Designing a nanobody against a Bacteroidota DUF985 domain-containing protein

Target sequence: MQLLNLLNKYRMNASKLIQELNLQPHPEGGYYKETYRGEPRIKLDNGKERNSSTAIYYMLTNEDKSHFHKVLSDEIWLFHQGETIIIYEIDQHGELVTHLLGINFSKGESPQIVIPKGNWFAAQIESKTGFSLVSCIVAPGFEFEDFILANKQELLSQYSKYHDIISEMSL

Starting nanobody, numbered sequentially along the chain: QVQLVESGGGLVQAGDSLRLSCAASGRTDSIYWMGWFRQAPGKERERVASIWTKQGITDYADSVKGRFTISRDNAKRTLYLQMNTLKPEDTAVYYCAAVVSTMEEYWGQGTQVTVSS

The predicted pose of the binder on its target:
Amino acid sequence: MQLLNLLNKYRMNASKLIQELNLQPHPEGGYYKETYRGEPRIKLDNGKERNSSTAIYYMLTNEDKSHFHKVLSDEIWLFHQGETIIIYEIDQHGELVTHLLGINFSKGESPQIVIPKGNWFAAQIESKTGFSLVSCIVAPGFEFEDFILANKQELLSQYSKYHDIISEMSL
Amino acid sequence: QVQLVESGGGLVQAGDSLRLSCAASGRTDSIYWMGWFRQAPGKERERVASIWTKQGITDYADSVKGRFTISRDNAKRTLYLQMNTLKPEDTAVYYCAAVVSTMEEYWGQGTQVTVSS
């Protein structure tokens, strides 16, 4: 009993983390909080301006998916705790790249993954139960108008050899 | 600033239908996402349905797929949730939410839906 109480003290569950970090429901599912929005303004190639960077806490649960989408800036995923996240990326050559975000280096996991701007990507936790807490950093900073959700049929027609994963991870 | 006001909740029997409305006002052209959430007593608020407003793409929680339909009337600036084949498990306060380009969230006051068996 005392060891179990000690383990619970050092390993927060999802509900406690949501409360302690003041996380809010995310539009895609899961929970998030923007923790940083850099004051300097950066001019993008398309003439729009953005903050220098943005950072969020992001929590995915086993019931959530980040469906295939792209953003106009590079996005860095930083693992903090919980289950391994699988990130599916279609790279600049149209090839599917699978990333394992986590801390088990012998399994080929990395605690830091960069998704280049303009690449389609999707994410879910590997486990059937539990959650994962990460940070996502976007530089230049994120605005929701930059978020382009994939149309499933258009993505399937463009990348037909990845039909199964696109069907599973697209809306 | 965006303001959201829900309406259409009430007490119904299992198997009934209800349609919730969410009237949006203010700078509604900055909205990129809208959704319906619900919260039963003692439970976490959960996403029910969502719509990416510029692309028109929708998504649903597994528990409501095939029974609930989210839609939006851009001219009236109103978000709808059509709830068919209601179950006692659907009993909750339902909230409308919107997210604007800078990820600021706006929430309505909520409307109670009670489904008796």

All structures and binding effects described here come from computation rather than measurement.

1. The first step makes two CDR3 swaps, S101T and T102Y. Binder Ser101 hydrogen-bonds to target Glu143 and Phe144, and the Thr102 backbone bonds to target Arg37. Would you estimate that the pair strengthens, weakens or preserves binding? It weakens it greatly, by this prediction, so the starting design remains the current lead. No reliable bound arrangement emerges, leaving the cause and each swap's share unknown.

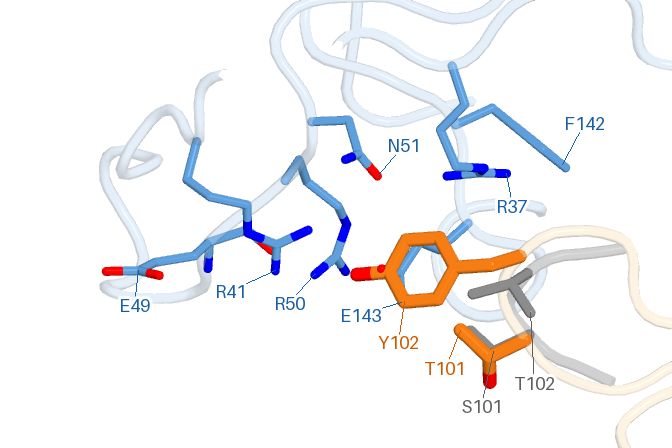
S101T and T102Y are laid onto the earlier pose near target Arg37, Phe142 and Glu143, with old side chains gray, new ones orange and target residues blue. The close-ups each come from a single predicted structure, whose polar contacts are dashed; the text goes by what most predictions agree on, which may be fewer bonds.

2. V99Y and M103S also alter CDR3. Binder Val99 rests against target Pro27 and Phe144, while Met103 touches target Tyr32, Phe142 and Phe144 and bonds to that tyrosine through its backbone. Does binding get worse or better? Better, the prediction says, and both swaps enter the current lead. Tyr99 keeps valine's partners, reaches target Tyr32 and hydrogen-bonds to the target's Pro25 backbone, while Ser103 bonds to target Glu34. These additions may outweigh the loss of the methionine's packing and binder Ser101's hydrogen bonds.

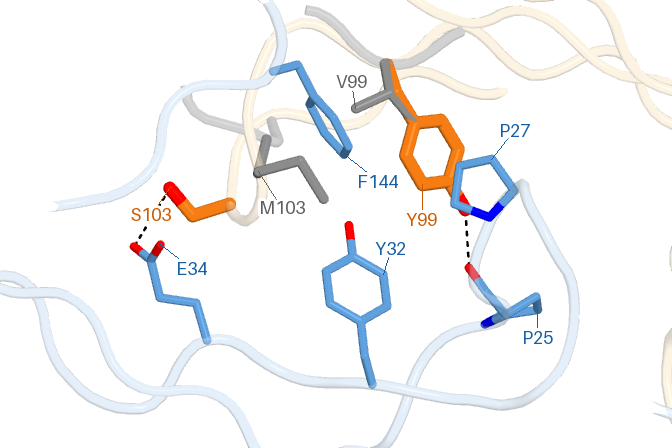
V99Y and M103S appear near target Pro25, Pro27, Tyr32, Glu34 and Phe144, with the old binder laid onto the new pose.

3. S101P replaces a CDR3 serine that now only grazes target Tyr32, Glu143 and Phe144. Is binding lost? Yes, predicted binding declines sharply, and no dependable complex forms. Proline restricts the backbone and lacks an amide hydrogen, so it may distort the loop even where direct contact is slight.

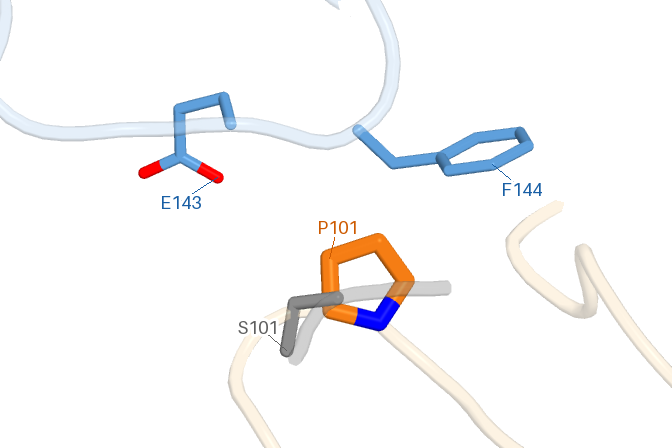
S101P is shown beside target Glu143 and Phe144.

4. Q55E in CDR2 comes with Y99N in CDR3. Binder Gln55 lies against target Leu149 and bonds to its backbone, while Tyr99 meets target Pro25, Pro27, Tyr32 and Phe144. Afterward, does the nanobody bind more or less avidly? Far less avidly, as modelled, with no convincing placement on the target. A new charge beside leucine or altered packing at position 99 could be responsible.

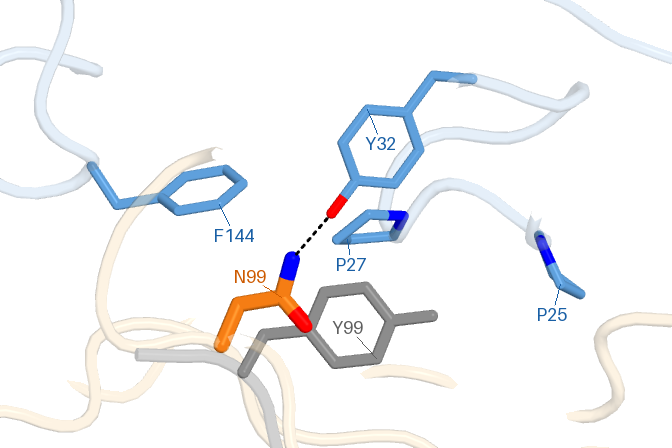
Y99N is shown with target Pro25, Pro27, Tyr32 and Phe144.

5. T58W and D59Y put aromatic rings into CDR2, where Thr58 brushes target Leu171 and Asp59 rests against it. By your estimate, is binding strengthened, weakened or preserved? Roughly preserved, by this calculation, and the current lead stays. Trp58 finds no lasting partner and Tyr59 only skims Leu171, although binder Gln55 gains a bond to the target's Phe147 backbone. The rings probably bury too little surface to help.

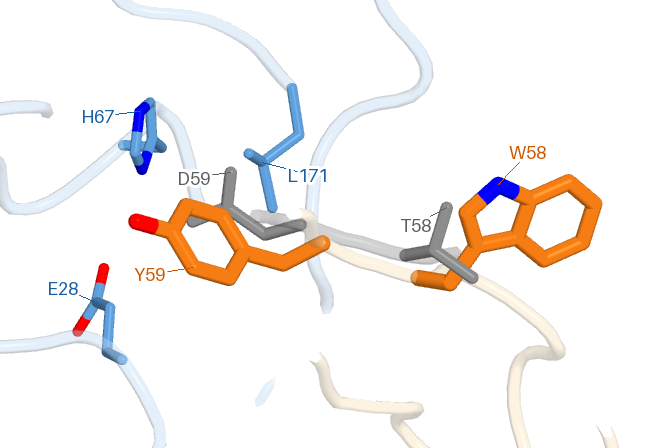
T58W and D59Y are shown with target Glu28, His67 and Leu171.

6. D59E lengthens the CDR2 acid touching target Leu171, and E105D shortens the CDR3 acid that touches and hydrogen-bonds to target Tyr32. Is binding worse or better with this variant? Much worse, in the prediction. Glu59 still meets Leu171, but Asp105 trades Tyr32 for a bond to target Gln24. Shorter reach at position 105 may matter, though neither swap is tested alone.

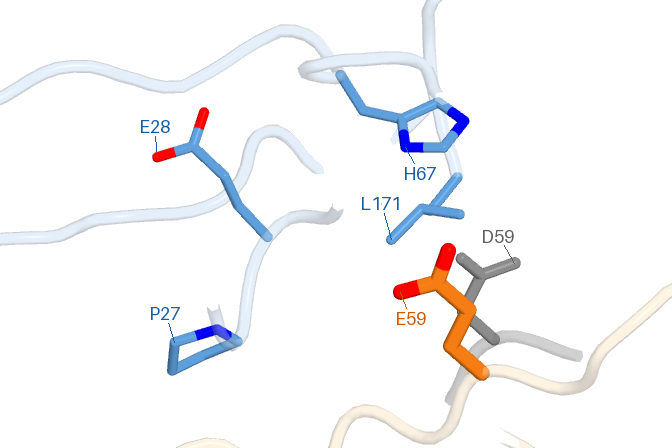
D59E is shown with target Pro27, Glu28, His67 and Leu171.

7. Y99V restores the original CDR3 valine while keeping Ser103. The outgoing tyrosine bonds to the target's Pro25 backbone and contacts its Pro27, Tyr32 and Phe144. Is binding lost? Yes, computed binding declines. Val99 retains only Pro27 and Phe144, and new packing by binder Trp33 and Glu44 apparently fails to compensate. This isolates an advantage for tyrosine over valine, perhaps in how the interface fits together around it.

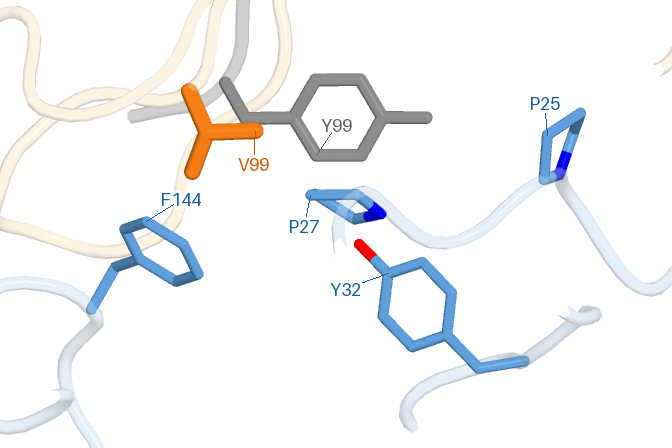
Y99V is shown among target Pro25, Pro27, Tyr32 and Phe144.

8. Y99W gives a larger ring to that same position, where tyrosine spans target Pro25, Pro27, Tyr32 and Phe144. Does the nanobody bind more or less avidly? Far more avidly, the model suggests, and Trp99 joins the current lead. It lies against Pro27 and Phe144 and hydrogen-bonds to target Tyr32. Binder Trp33 gains packing with target Phe144 and Phe147, and binder Phe37 with target His26, although binder Trp33 and Glu105 each give up a hydrogen bond. The benefit may come from this resettling of neighbours more than from the ring's own contacts.

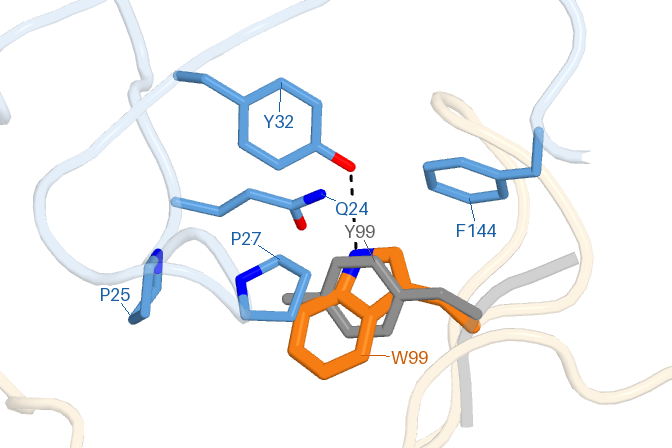
Y99W is shown among target Gln24, Pro25, Pro27, Tyr32 and Phe144.

9. S101L and E105T change CDR3, where Ser101 grazes target Tyr32 and Phe144, and Glu105 now touches and bonds to target Gln24. Do you expect stronger, weaker or preserved binding? Weaker, by this prediction. Both new residues make only glancing contact. Binder Thr102 gains packing with target Tyr32 and Glu34 but loses its bonds to target Glu34 and Arg37 and its contact with Phe142, suggesting a disturbed polar network.

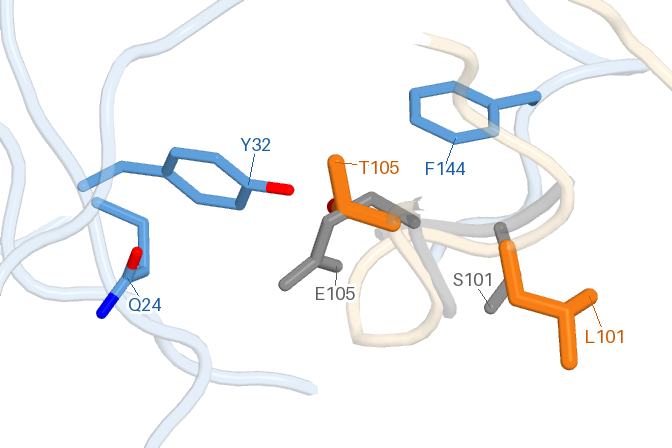
S101L and E105T are shown with target Gln24, Tyr32 and Phe144.

10. Q55G removes the CDR2 side chain that leans on target Leu149 and bonds to its backbone. Does binding get worse or better? Worse, as computed. Gly55 makes no persistent contact, so glutamine's amide probably supplies a useful anchor, although glycine could also loosen the loop.

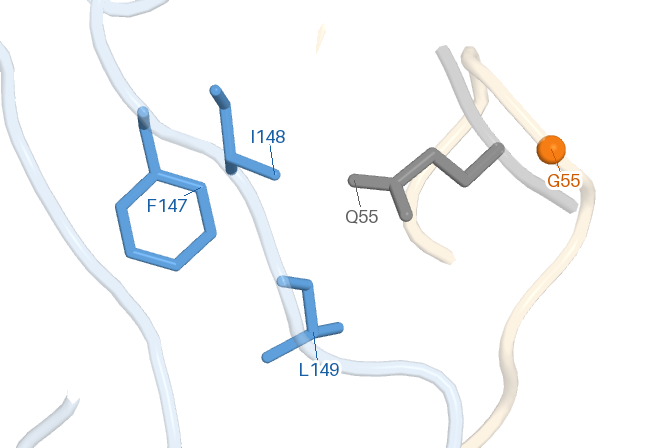
Q55G is shown beside target Phe147, Ile148 and Leu149.

11. Y32R in CDR1 accompanies V100L in CDR3. The binder's own Tyr32 sits against target Phe144 and Glu145, while Val100 just reaches Phe144. Is binding lost? Yes, modelled binding falls steeply. Arg32 keeps only Phe144, despite a charge that might attract Glu145, and Leu100 remains marginal. Binder Glu44, Arg47 and Gln55 also lose contacts, hinting at a wider shift that cannot be assigned to either swap.

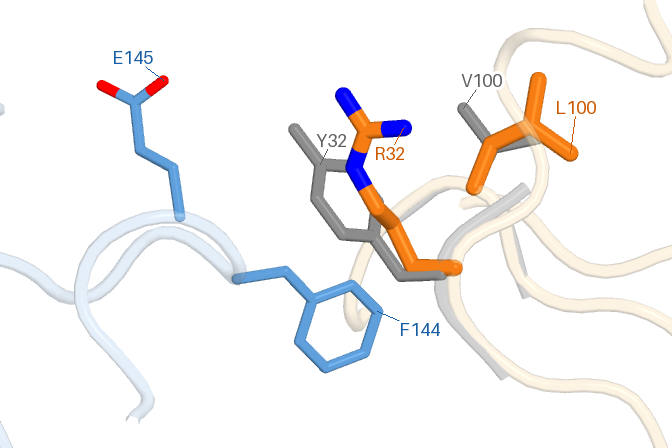
Y32R and V100L are shown beside target Phe144 and Glu145.

12. S50L and Q55L place leucines in CDR2. Binder Ser50 bonds to the target backbone at Pro27, and Gln55 does so at Leu149. Does the variant bind more or less avidly? Much less avidly, by prediction, and its position on the target is unresolved. Leucine side chains cannot supply either hydrogen bond, and the added bulk at position 50 may crowd the interface.

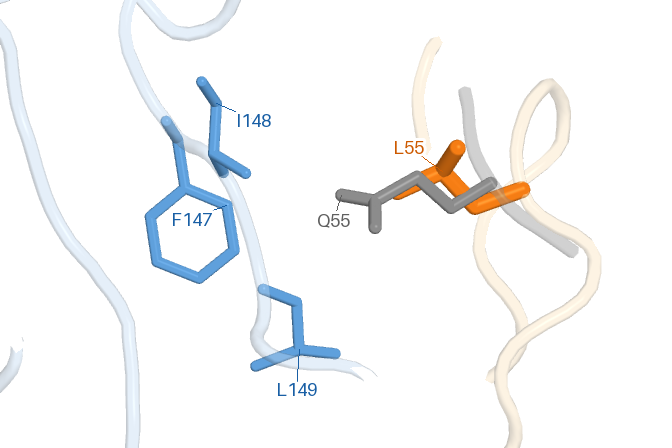
Q55L is laid onto the earlier pose beside target Phe147, Ile148 and Leu149.

13. Y32Q replaces the CDR1 ring touching target Phe144 and Glu145, while I57L reshapes the CDR2 side chain touching target Leu149 and Leu171. Would you estimate that this step strengthens, weakens or preserves binding? It weakens it, by this calculation. Gln32 retains only Phe144, and Leu57 only Leu149. Isoleucine's branching may better bridge the two target leucines, but the swaps' effects are not separated.

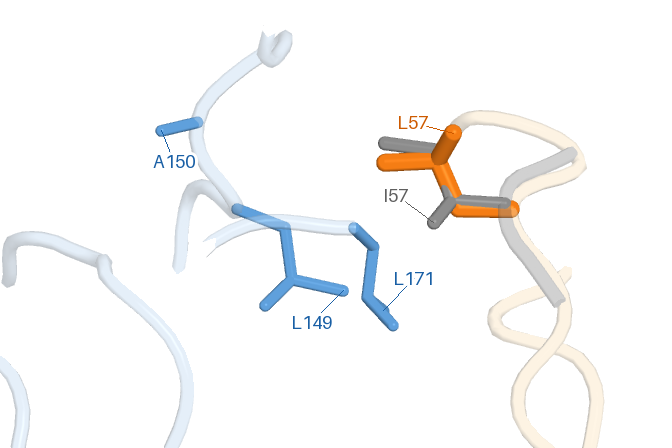
I57L is shown with target Leu149, Ala150 and Leu171.

14. Y32H puts a smaller ring where binder Tyr32 meets target Phe144 and Glu145. Is binding worse or better? Most likely neither, as predicted, and the current lead keeps tyrosine. His32 holds Phe144 alone, while binder Trp33 gains contact with target Leu149. Packing against Glu145 therefore seems dispensable, at least with a ring in this position.

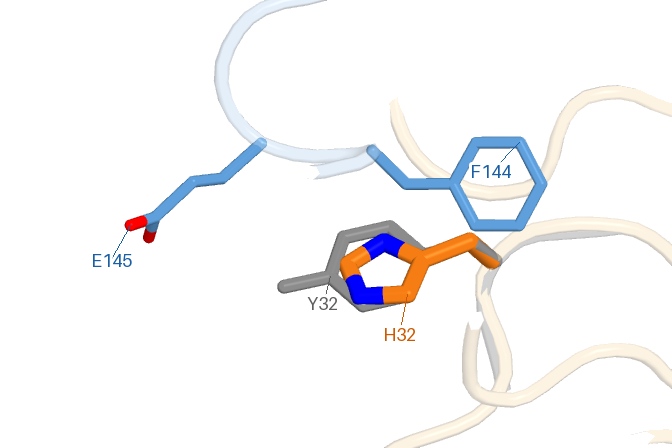
Y32H is shown beside target Phe144 and Glu145.

15. W99G removes the CDR3 side chain that contacts target Pro27 and Phe144 and bonds to target Tyr32. Is binding lost? No, it is predicted to be roughly preserved, and the current lead stays. Gly99 has no stable partner, but binder Tyr32 gains a bond to target Glu145, and binder Arg47 gains packing and a bond at target Pro27. These may compensate, though the contacts do not explain why glycine matches tryptophan when valine trails tyrosine.

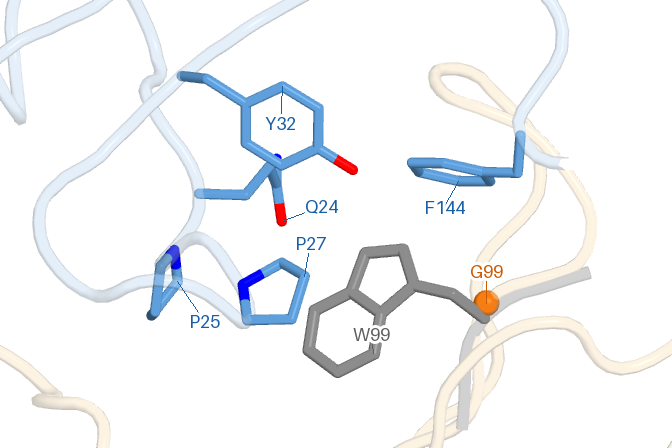
W99G is shown among target Gln24, Pro25, Pro27, Tyr32 and Phe144.

The best design overall comes from step 8. It differs from the start by V99W and M103S and is predicted to bind far better.

Final sequence: QVQLVESGGGLVQAGDSLRLSCAASGRTDSIYWMGWFRQAPGKERERVASIWTKQGITDYADSVKGRFTISRDNAKRTLYLQMNTLKPEDTAVYYCAAWVSTSEEYWGQGTQVTVSS

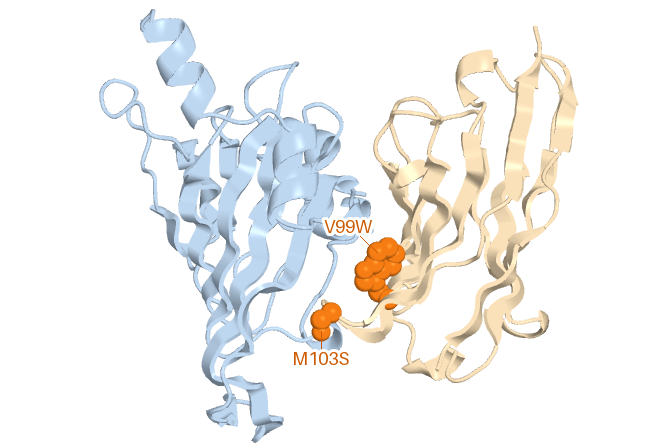
The final complex shows the target in pale blue and the binder in pale orange, with Trp99 and Ser103 as orange spheres.

The predictions favor a binder that covers target Pro27, Phe144 and Phe147 with aromatic side chains, here Trp33, Trp52 and Trp99, while framework Phe37 and Trp107 meet target Pro25. Of these positions only 99 is varied. Tryptophan beats tyrosine there and tyrosine beats valine, yet glycine does about as well as tryptophan, so bulk is not required.

Around that patch, the predictions favor binder Gln55 for its hold on the target's Leu149 backbone, and either tyrosine or histidine at binder position 32. Paired swaps give weaker support for keeping a small polar Ser50, a branched Ile57, a hydrogen-bonding Thr102 and a long acidic Glu105. Aromatic rings at binder positions 58 and 59 together bring no predicted gain. The clearest things to avoid are proline at 101 and glycine at 55, followed by combinations that disrupt the hydrogen bonds of CDR2 or CDR3.